Minibinder design against the gammaproteobacterial ATP synthase epsilon chain

The binder covers a surface of the ATP synthase epsilon chain made of strands and their connecting loops, where nonpolar side chains lie among polar and acidic ones.

Target: MANTISVEIVDADSSVYSGNGVLVSATASMGEIGIMHGHTPLLSSLKPGHVTVKHEDGSEDTMFITGGFIEVQPTHVSILADTAERAEELDEKMAQEAMKEAQEALRSATGPDFQKAQNALAEASARLEFIKRIHH

Starting binder, 85 residues with three helices: GEEVKELPPLFRNPEVRRVFRELKEEAPDLHEELVREIEELNRKLPPPGKKEDGRKYLQELARKMLKLVEKYKKLLEERKERAKQ

Computed backbone of the complex, before any changes:
């Protein structure tokens, strides 16, 4: 077992999460990354997806992030989230409605509105996938 | 004494957090440009090798990141000023 790495997740106004883990997983722009103590420094954007903090005892804390940035240092990870939601805050019906709205927007969108609709669909899809994952 | 190899997290800076939020909400095109510059910064400022001082790398990364934040803060302010006219 390696040493732990500290994790802080903030949004613009507050600290949303603070903890320590042996493995931190996140959805970065280049793909899913796993971070352990001693990871080389990294600064990257985040796509809609989940952040998981696995602890020494095997327990996990998991949050859904709509986007933002991740800063990795050898003993510390800091995440700036556009929004961050815990499992108990998620509503499957609302996420399904958001997906339907994004799909409808894609059918009618052109130009810049098409990109906005694609981003909305990506967020809704990621949220639903997260909800399915946490119900196992 | 203890060697300090790390810096305070960039995202504990409330001004940084506010600028990122405002860009995303009010100027998505500038936000996308900032994202691209951050990715380029990571490519151009490779992490330290086995003999390099990690603290100097982190200081340089933080300095360049803060300069980018200030650049885009000014661009956002200029856009807001034009919108009033």
């Amino acid at each position: 077992m390696a040493n732990t790495i500290s994790v802080e997740i903030v949004d613009a106004d507050s600290s949303v999460y603070s903890g320590n883990g042996v493995l931190v997983s996140a959805t970065a722009s280049m793909g899913e990354i796993g971070i352990m103590h001693g990871h080389t420094p990294l600064l990257s954007s985040l796509k809609p997806g989940h952040v998981t903090v696995k602890h020494e005892d095997g327990s996990e804390d998991t949050m859904f992030i709509t986007g933002g940035f991740i800063e990795v240092q050898p003993t510390h990870v800091s995440i700036l989230a556009d929004t961050a939601e815990r499992a108990e805050e998620l509503d499957e019906k609302m996420a399904q409605e958001a997906m339907k709205e994004a799909q409808e927007a894609l059918r009618s969108a052109t130009g810049p509105d098409f990109q906005k609709a694609q981003n909305a669909l990506a967020e809704a899809s990621a949220r639903l996938e997260f909800i399915k994952r946490i119900h196992h | 004494g203890e060697e300090v190899k790390e810096l305070p997290p960039l995202f504990r800076n409330p001004e940084v957090r506010r600028v990122f939020r405002e860009l995303k909400e009010e100027a998505p095109d500038l936000h996308e440009e900032l994202v691209r510059e951050i990715e380029e910064l990571n490519r151009k400022l490779p992490p330290p090798g086995k003999k390099e001082d990690g603290r100097k790398y982190l200081q340089e990364l933080a300095r360049k990141m803060l300069k980018l934040v200030e650049k885009y803060k000014k661009l956002l302010e200029e856009r807001k000023e034009r919108a009033k006219q």

Every structure and outcome here is a computer prediction, with nothing measured in a laboratory. Each step mutates the parent sequence, the best design so far, and its mutations carry forward only if it ranks higher.

What happens with E6M, L10N, R17H and P48W? The design ranks far lower and has no reliable placement on the target. In the parent sequence, loop residues Glu6 and Leu10 hydrogen-bond to target Thr75 and Glu71, while Arg17 in helix 1 bonds to the backbone of target Asp11 and Ala12. A shorter histidine may not reach, but no single mutation can be blamed.

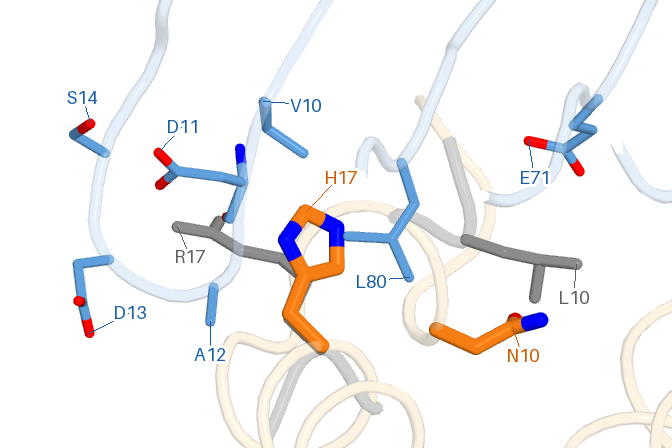
R17H and L10N, overlaid on the earlier pose near target Asp11, Ala12 and Glu71, with old side chains gray, new ones orange and target residues blue. Only one of the repeated predictions is pictured each time, with dashes for its possible hydrogen bonds; only those that persist from model to model count as bonds in the text.

How do E39D in helix 2 and R55Q in helix 3 fare? The pair ranks higher and is kept. Asp39 preserves the hydrogen bonds to target Ser29 and Ser45 and adds one to the Ser45 backbone. Binder position 55 has no lasting contact either way, so the shorter acid is the likelier cause, though it is not tested alone.

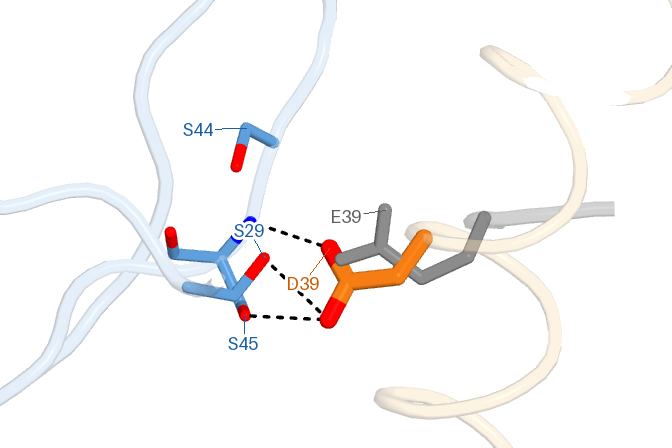
E39D beside target Ser29, Ser44 and Ser45.

What does G54I in helix 3 do? It ranks higher and joins the parent sequence. Glycine makes no steady contact, whereas isoleucine rests against target Pro41 and Pro74, probably helping by covering their nonpolar rings.

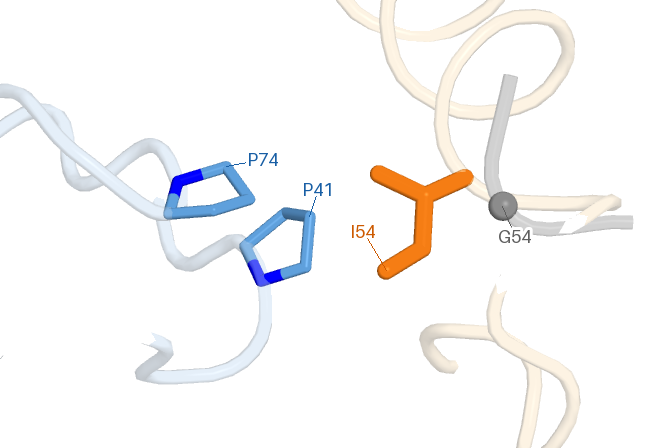
G54I with target Pro41 and Pro74.

Where do L10N, F11S, R17Y and V35Y place the design? It ranks lower. In the opening loop, Ser11 hydrogen-bonds to target Ser78 but gives up phenylalanine's contacts with target Ile70 and Ile79. Tyr17 loses arginine's bonds to the target backbone. These losses may outweigh the new bonds from Tyr35 to target Gly68 and Asp82.

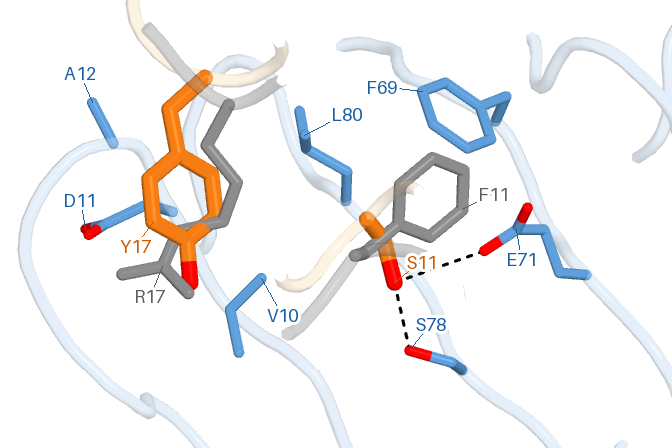
F11S and R17Y near target Asp11, Ala12, Phe69, Ser78 and Leu80.

What is the effect of E32A in helix 2? The ranking is about the same. Neither side chain makes steady contact with the target here, and Glu32 stays.

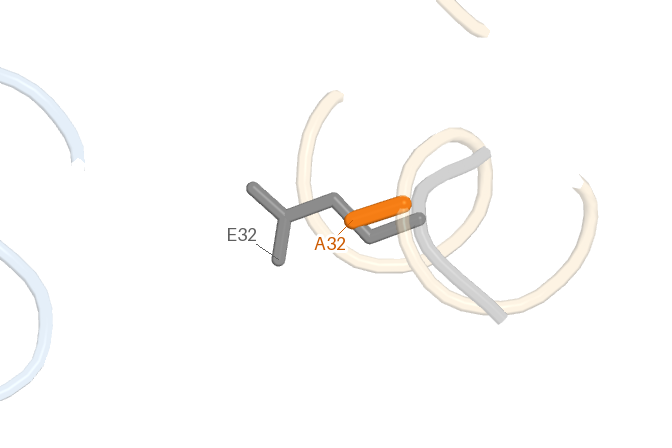
E32A, with no target residue close enough to draw.

How does the design respond to L10I and V19L? It ranks about level. Isoleucine keeps leucine's packing and backbone hydrogen bond with target Glu71, as might be expected of a similar side chain. Position 19 in helix 1 stays out of the interface.

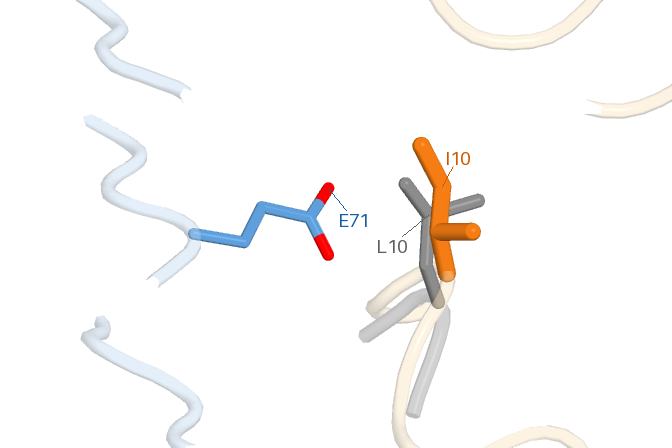
L10I beside target Glu71.

What follows from P9Y, R12E, V35I and M65V? This variant ranks far lower. Reversing the charge at loop position 12 removes the salt bridge to target Glu8, and the short Val65 in helix 3 only grazes target Leu43, which methionine lies against. Binder Glu6 and Leu7 also lose contacts, suggesting a loosened opening loop.

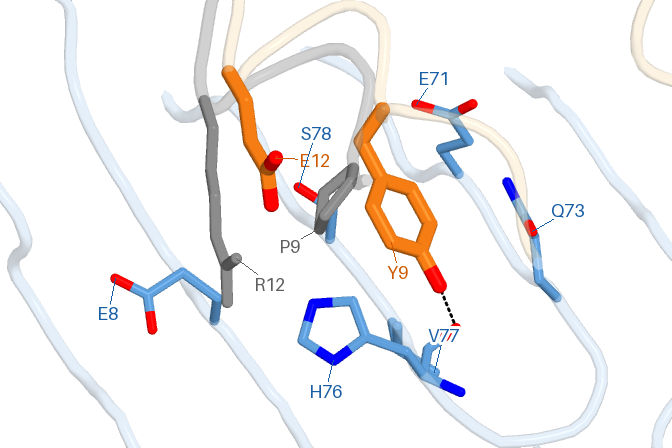
P9Y and R12E near target Glu8, Gln73, His76 and Ser78.

What about D39E with L61A? Together they rank lower. Glu39 bonds to target Ser45 but loses aspartate's bonds to that residue's backbone and to target Ser29. In helix 3, Ala61 no longer reaches target Leu43. Either loss could account for the drop.

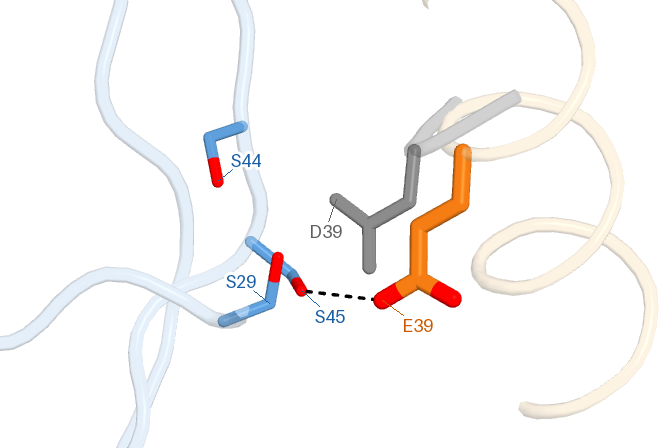
D39E beside target Ser29, Ser44 and Ser45.

How do P9R, H31N, D39Y and L61F compare with the parent sequence? They rank far lower. Bulky Tyr39 makes none of aspartate's hydrogen bonds, and Arg9 keeps proline's contact with target His76 but not with Ser78. Phe61 still meets target Leu43, so suspicion falls more on positions 39 and 9.

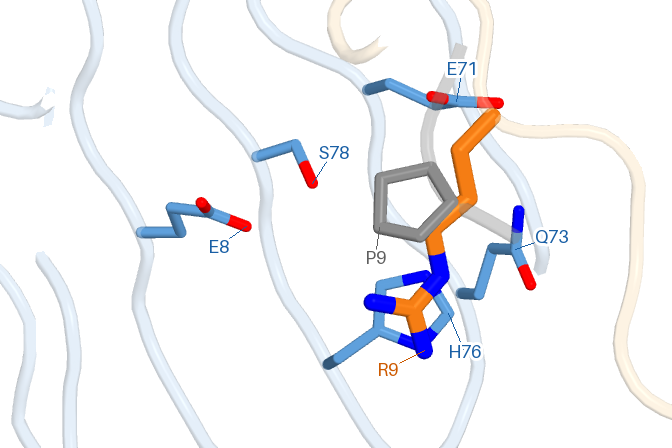
P9R near target Gln73, His76 and Ser78.

What comes of L10I, E32A, N42R and L61M? The design ranks higher, and all four are kept. In helix 2, Asn42 hydrogen-bonds to the backbone of target Leu43, whereas the longer Arg42 lies across target Met30, Leu42, Leu43 and Ser44. Ala32 now touches target Gln115, while Ile10 and Met61 keep their predecessors' contacts. Since L10I and E32A make little difference in earlier steps, arginine's reach is a plausible explanation, though unproven.

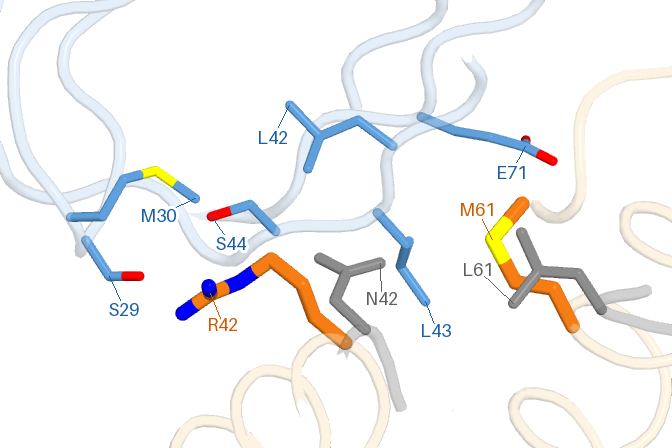
N42R and L61M near target Met30, Leu42, Leu43 and Ser44.

Where does a step with R21G and R79W land? It ranks about the same. Glycine in helix 1 gives up the salt bridge to target Asp13, which therefore appears dispensable. Position 79 in helix 3 has no steady contact before or after.

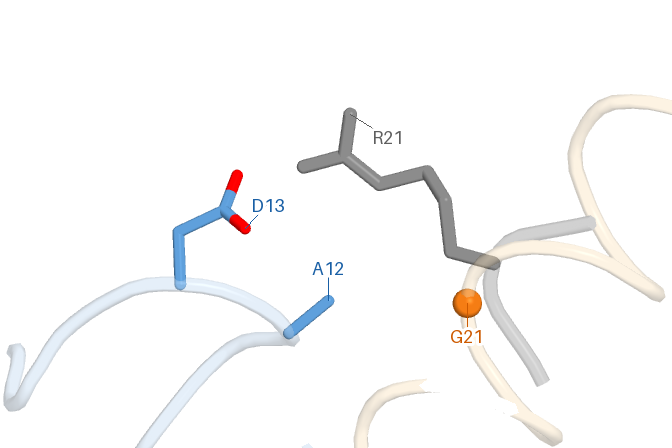
R21G beside target Ala12 and Asp13.

What does R42V do? It ranks far lower. Valine touches target Leu43 but not Met30, Leu42 or Ser44, and the binder's opening loop loses hydrogen bonds to target His76. This lone mutation shows that position 42 matters, probably because a short, branched side chain cannot span the patch.

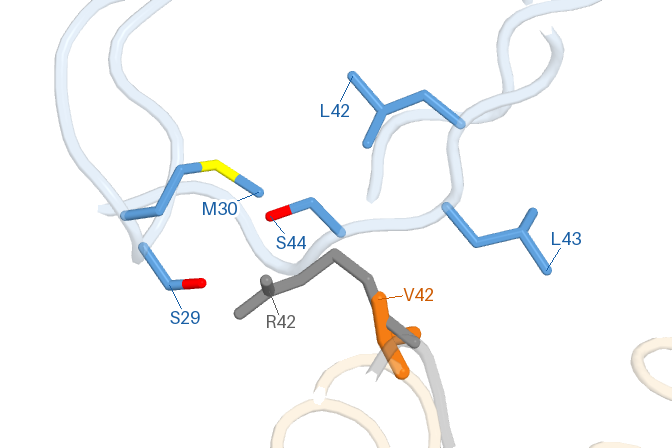
R42V near target Met30, Leu42, Leu43 and Ser44.

How does V4I in the opening loop fare? The ranking is essentially unchanged. Neither valine nor the slightly larger isoleucine settles against the target.

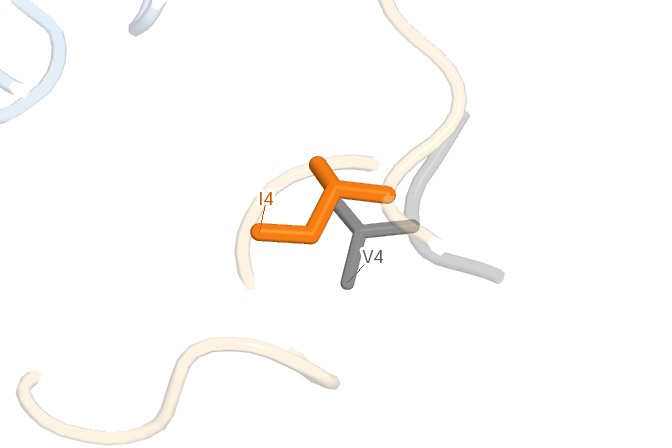
V4I, with no target residue close enough to draw.

What results from L7A, R12Y, P28D and D39P? The combination ranks far lower. Tyr12 trades the salt bridge with target Glu8 for a hydrogen bond and packing, and Asp28 loses proline's contact with target Gln115 and Lys116. Pro39 abandons the target serines and may also distort helix 2.

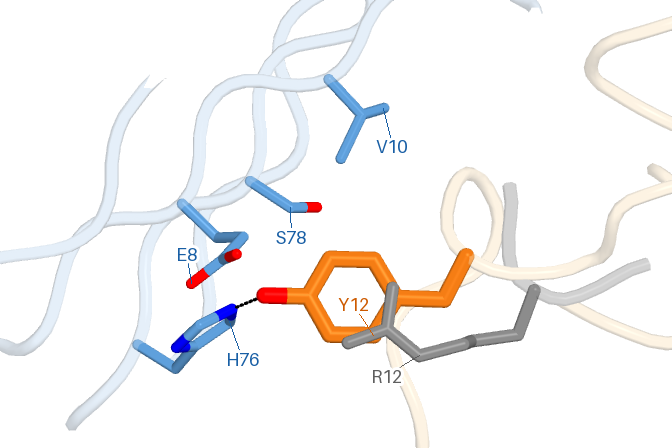
R12Y near target Glu8 and Val10.

What happens with P8S, F11L, K24H and L58Y? The result ranks lower. The smaller Leu11 gains target Phe69 but loses Glu8, Val10 and Ile79. His24 in helix 1 lacks lysine's salt bridges to target Asp82 and Glu123, and Tyr58 in helix 3 loses target Pro41. A new bond from Ser8 to target Glu71 apparently does not compensate.

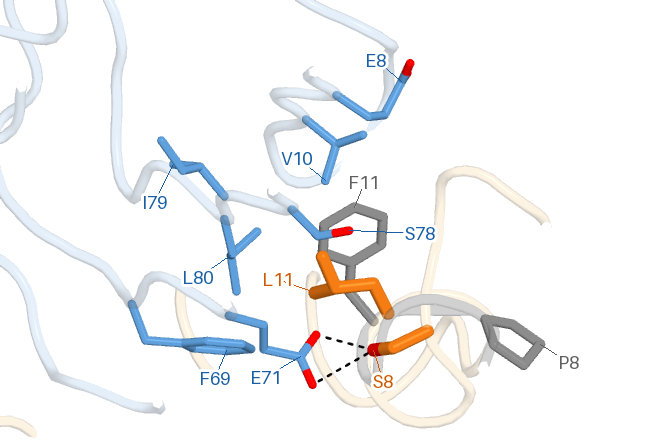
F11L and P8S near target Val10, Phe69, Glu71 and Leu80.

How do R42W and M65Y affect the design? It ranks far lower. Trp42 contacts target Pro41, Leu42 and Leu43 but misses Met30 and Ser44, while Tyr65 keeps target Leu43 and loses Phe69. Rigid rings may fit these sites less well than flexible chains, though their separate effects are unknown.

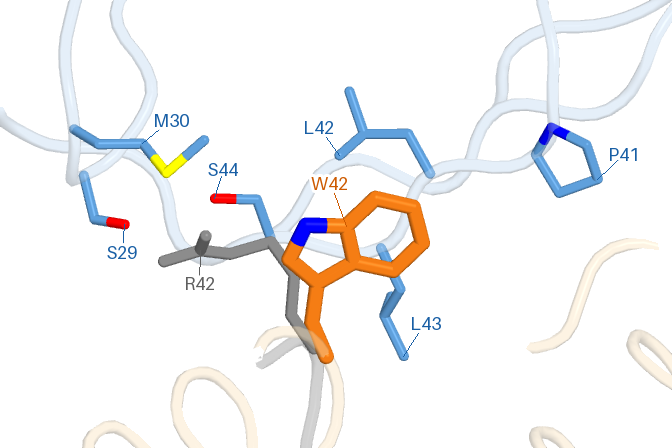
R42W near target Met30, Pro41, Leu42 and Leu43.

The best design carries L10I, E32A, E39D, N42R, G54I, R55Q and L61M. It ranks far higher than the start, and its interface is confidently predicted.

Final binder: GEEVKELPPIFRNPEVRRVFRELKEEAPDLHAELVREIDELRRKLPPPGKKEDIQKYLQEMARKMLKLVEKYKKLLEERKERAKQ

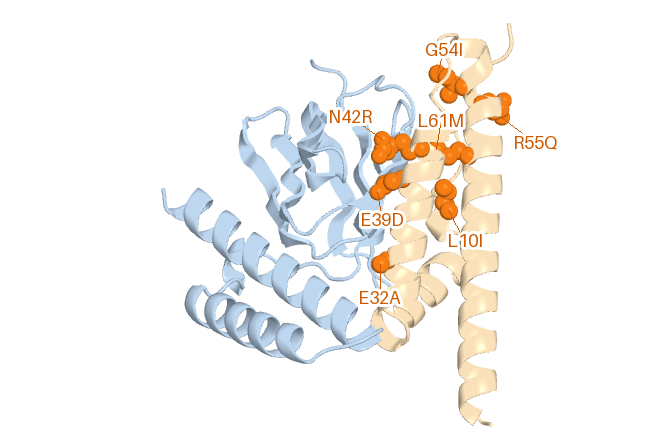
The final complex, with the target pale blue, the binder pale orange and side chains that differ from the start as orange spheres.

The predictions favor a short acid, aspartate, at binder position 39 for target Ser29 and Ser45, and a long, flexible arginine at 42 for the patch around target Met30 and Leu43. In helix 3 they favor nonpolar side chains, with Ile54 and Leu58 by target Pro41 and Met61 and Met65 over target Leu43. They also favor keeping aromatic Phe11 on the target's strands and positive Arg12, Arg17 and Lys24 facing its acids and loop backbone. Only positions 42 and 54 among these are tested singly, so the rest are inferences from grouped mutations. Changes to avoid include valine or tryptophan at 42, tyrosine or proline at 39, smaller side chains at 11, 61 or 65, and loss of positive charge at 12, 17 or 24.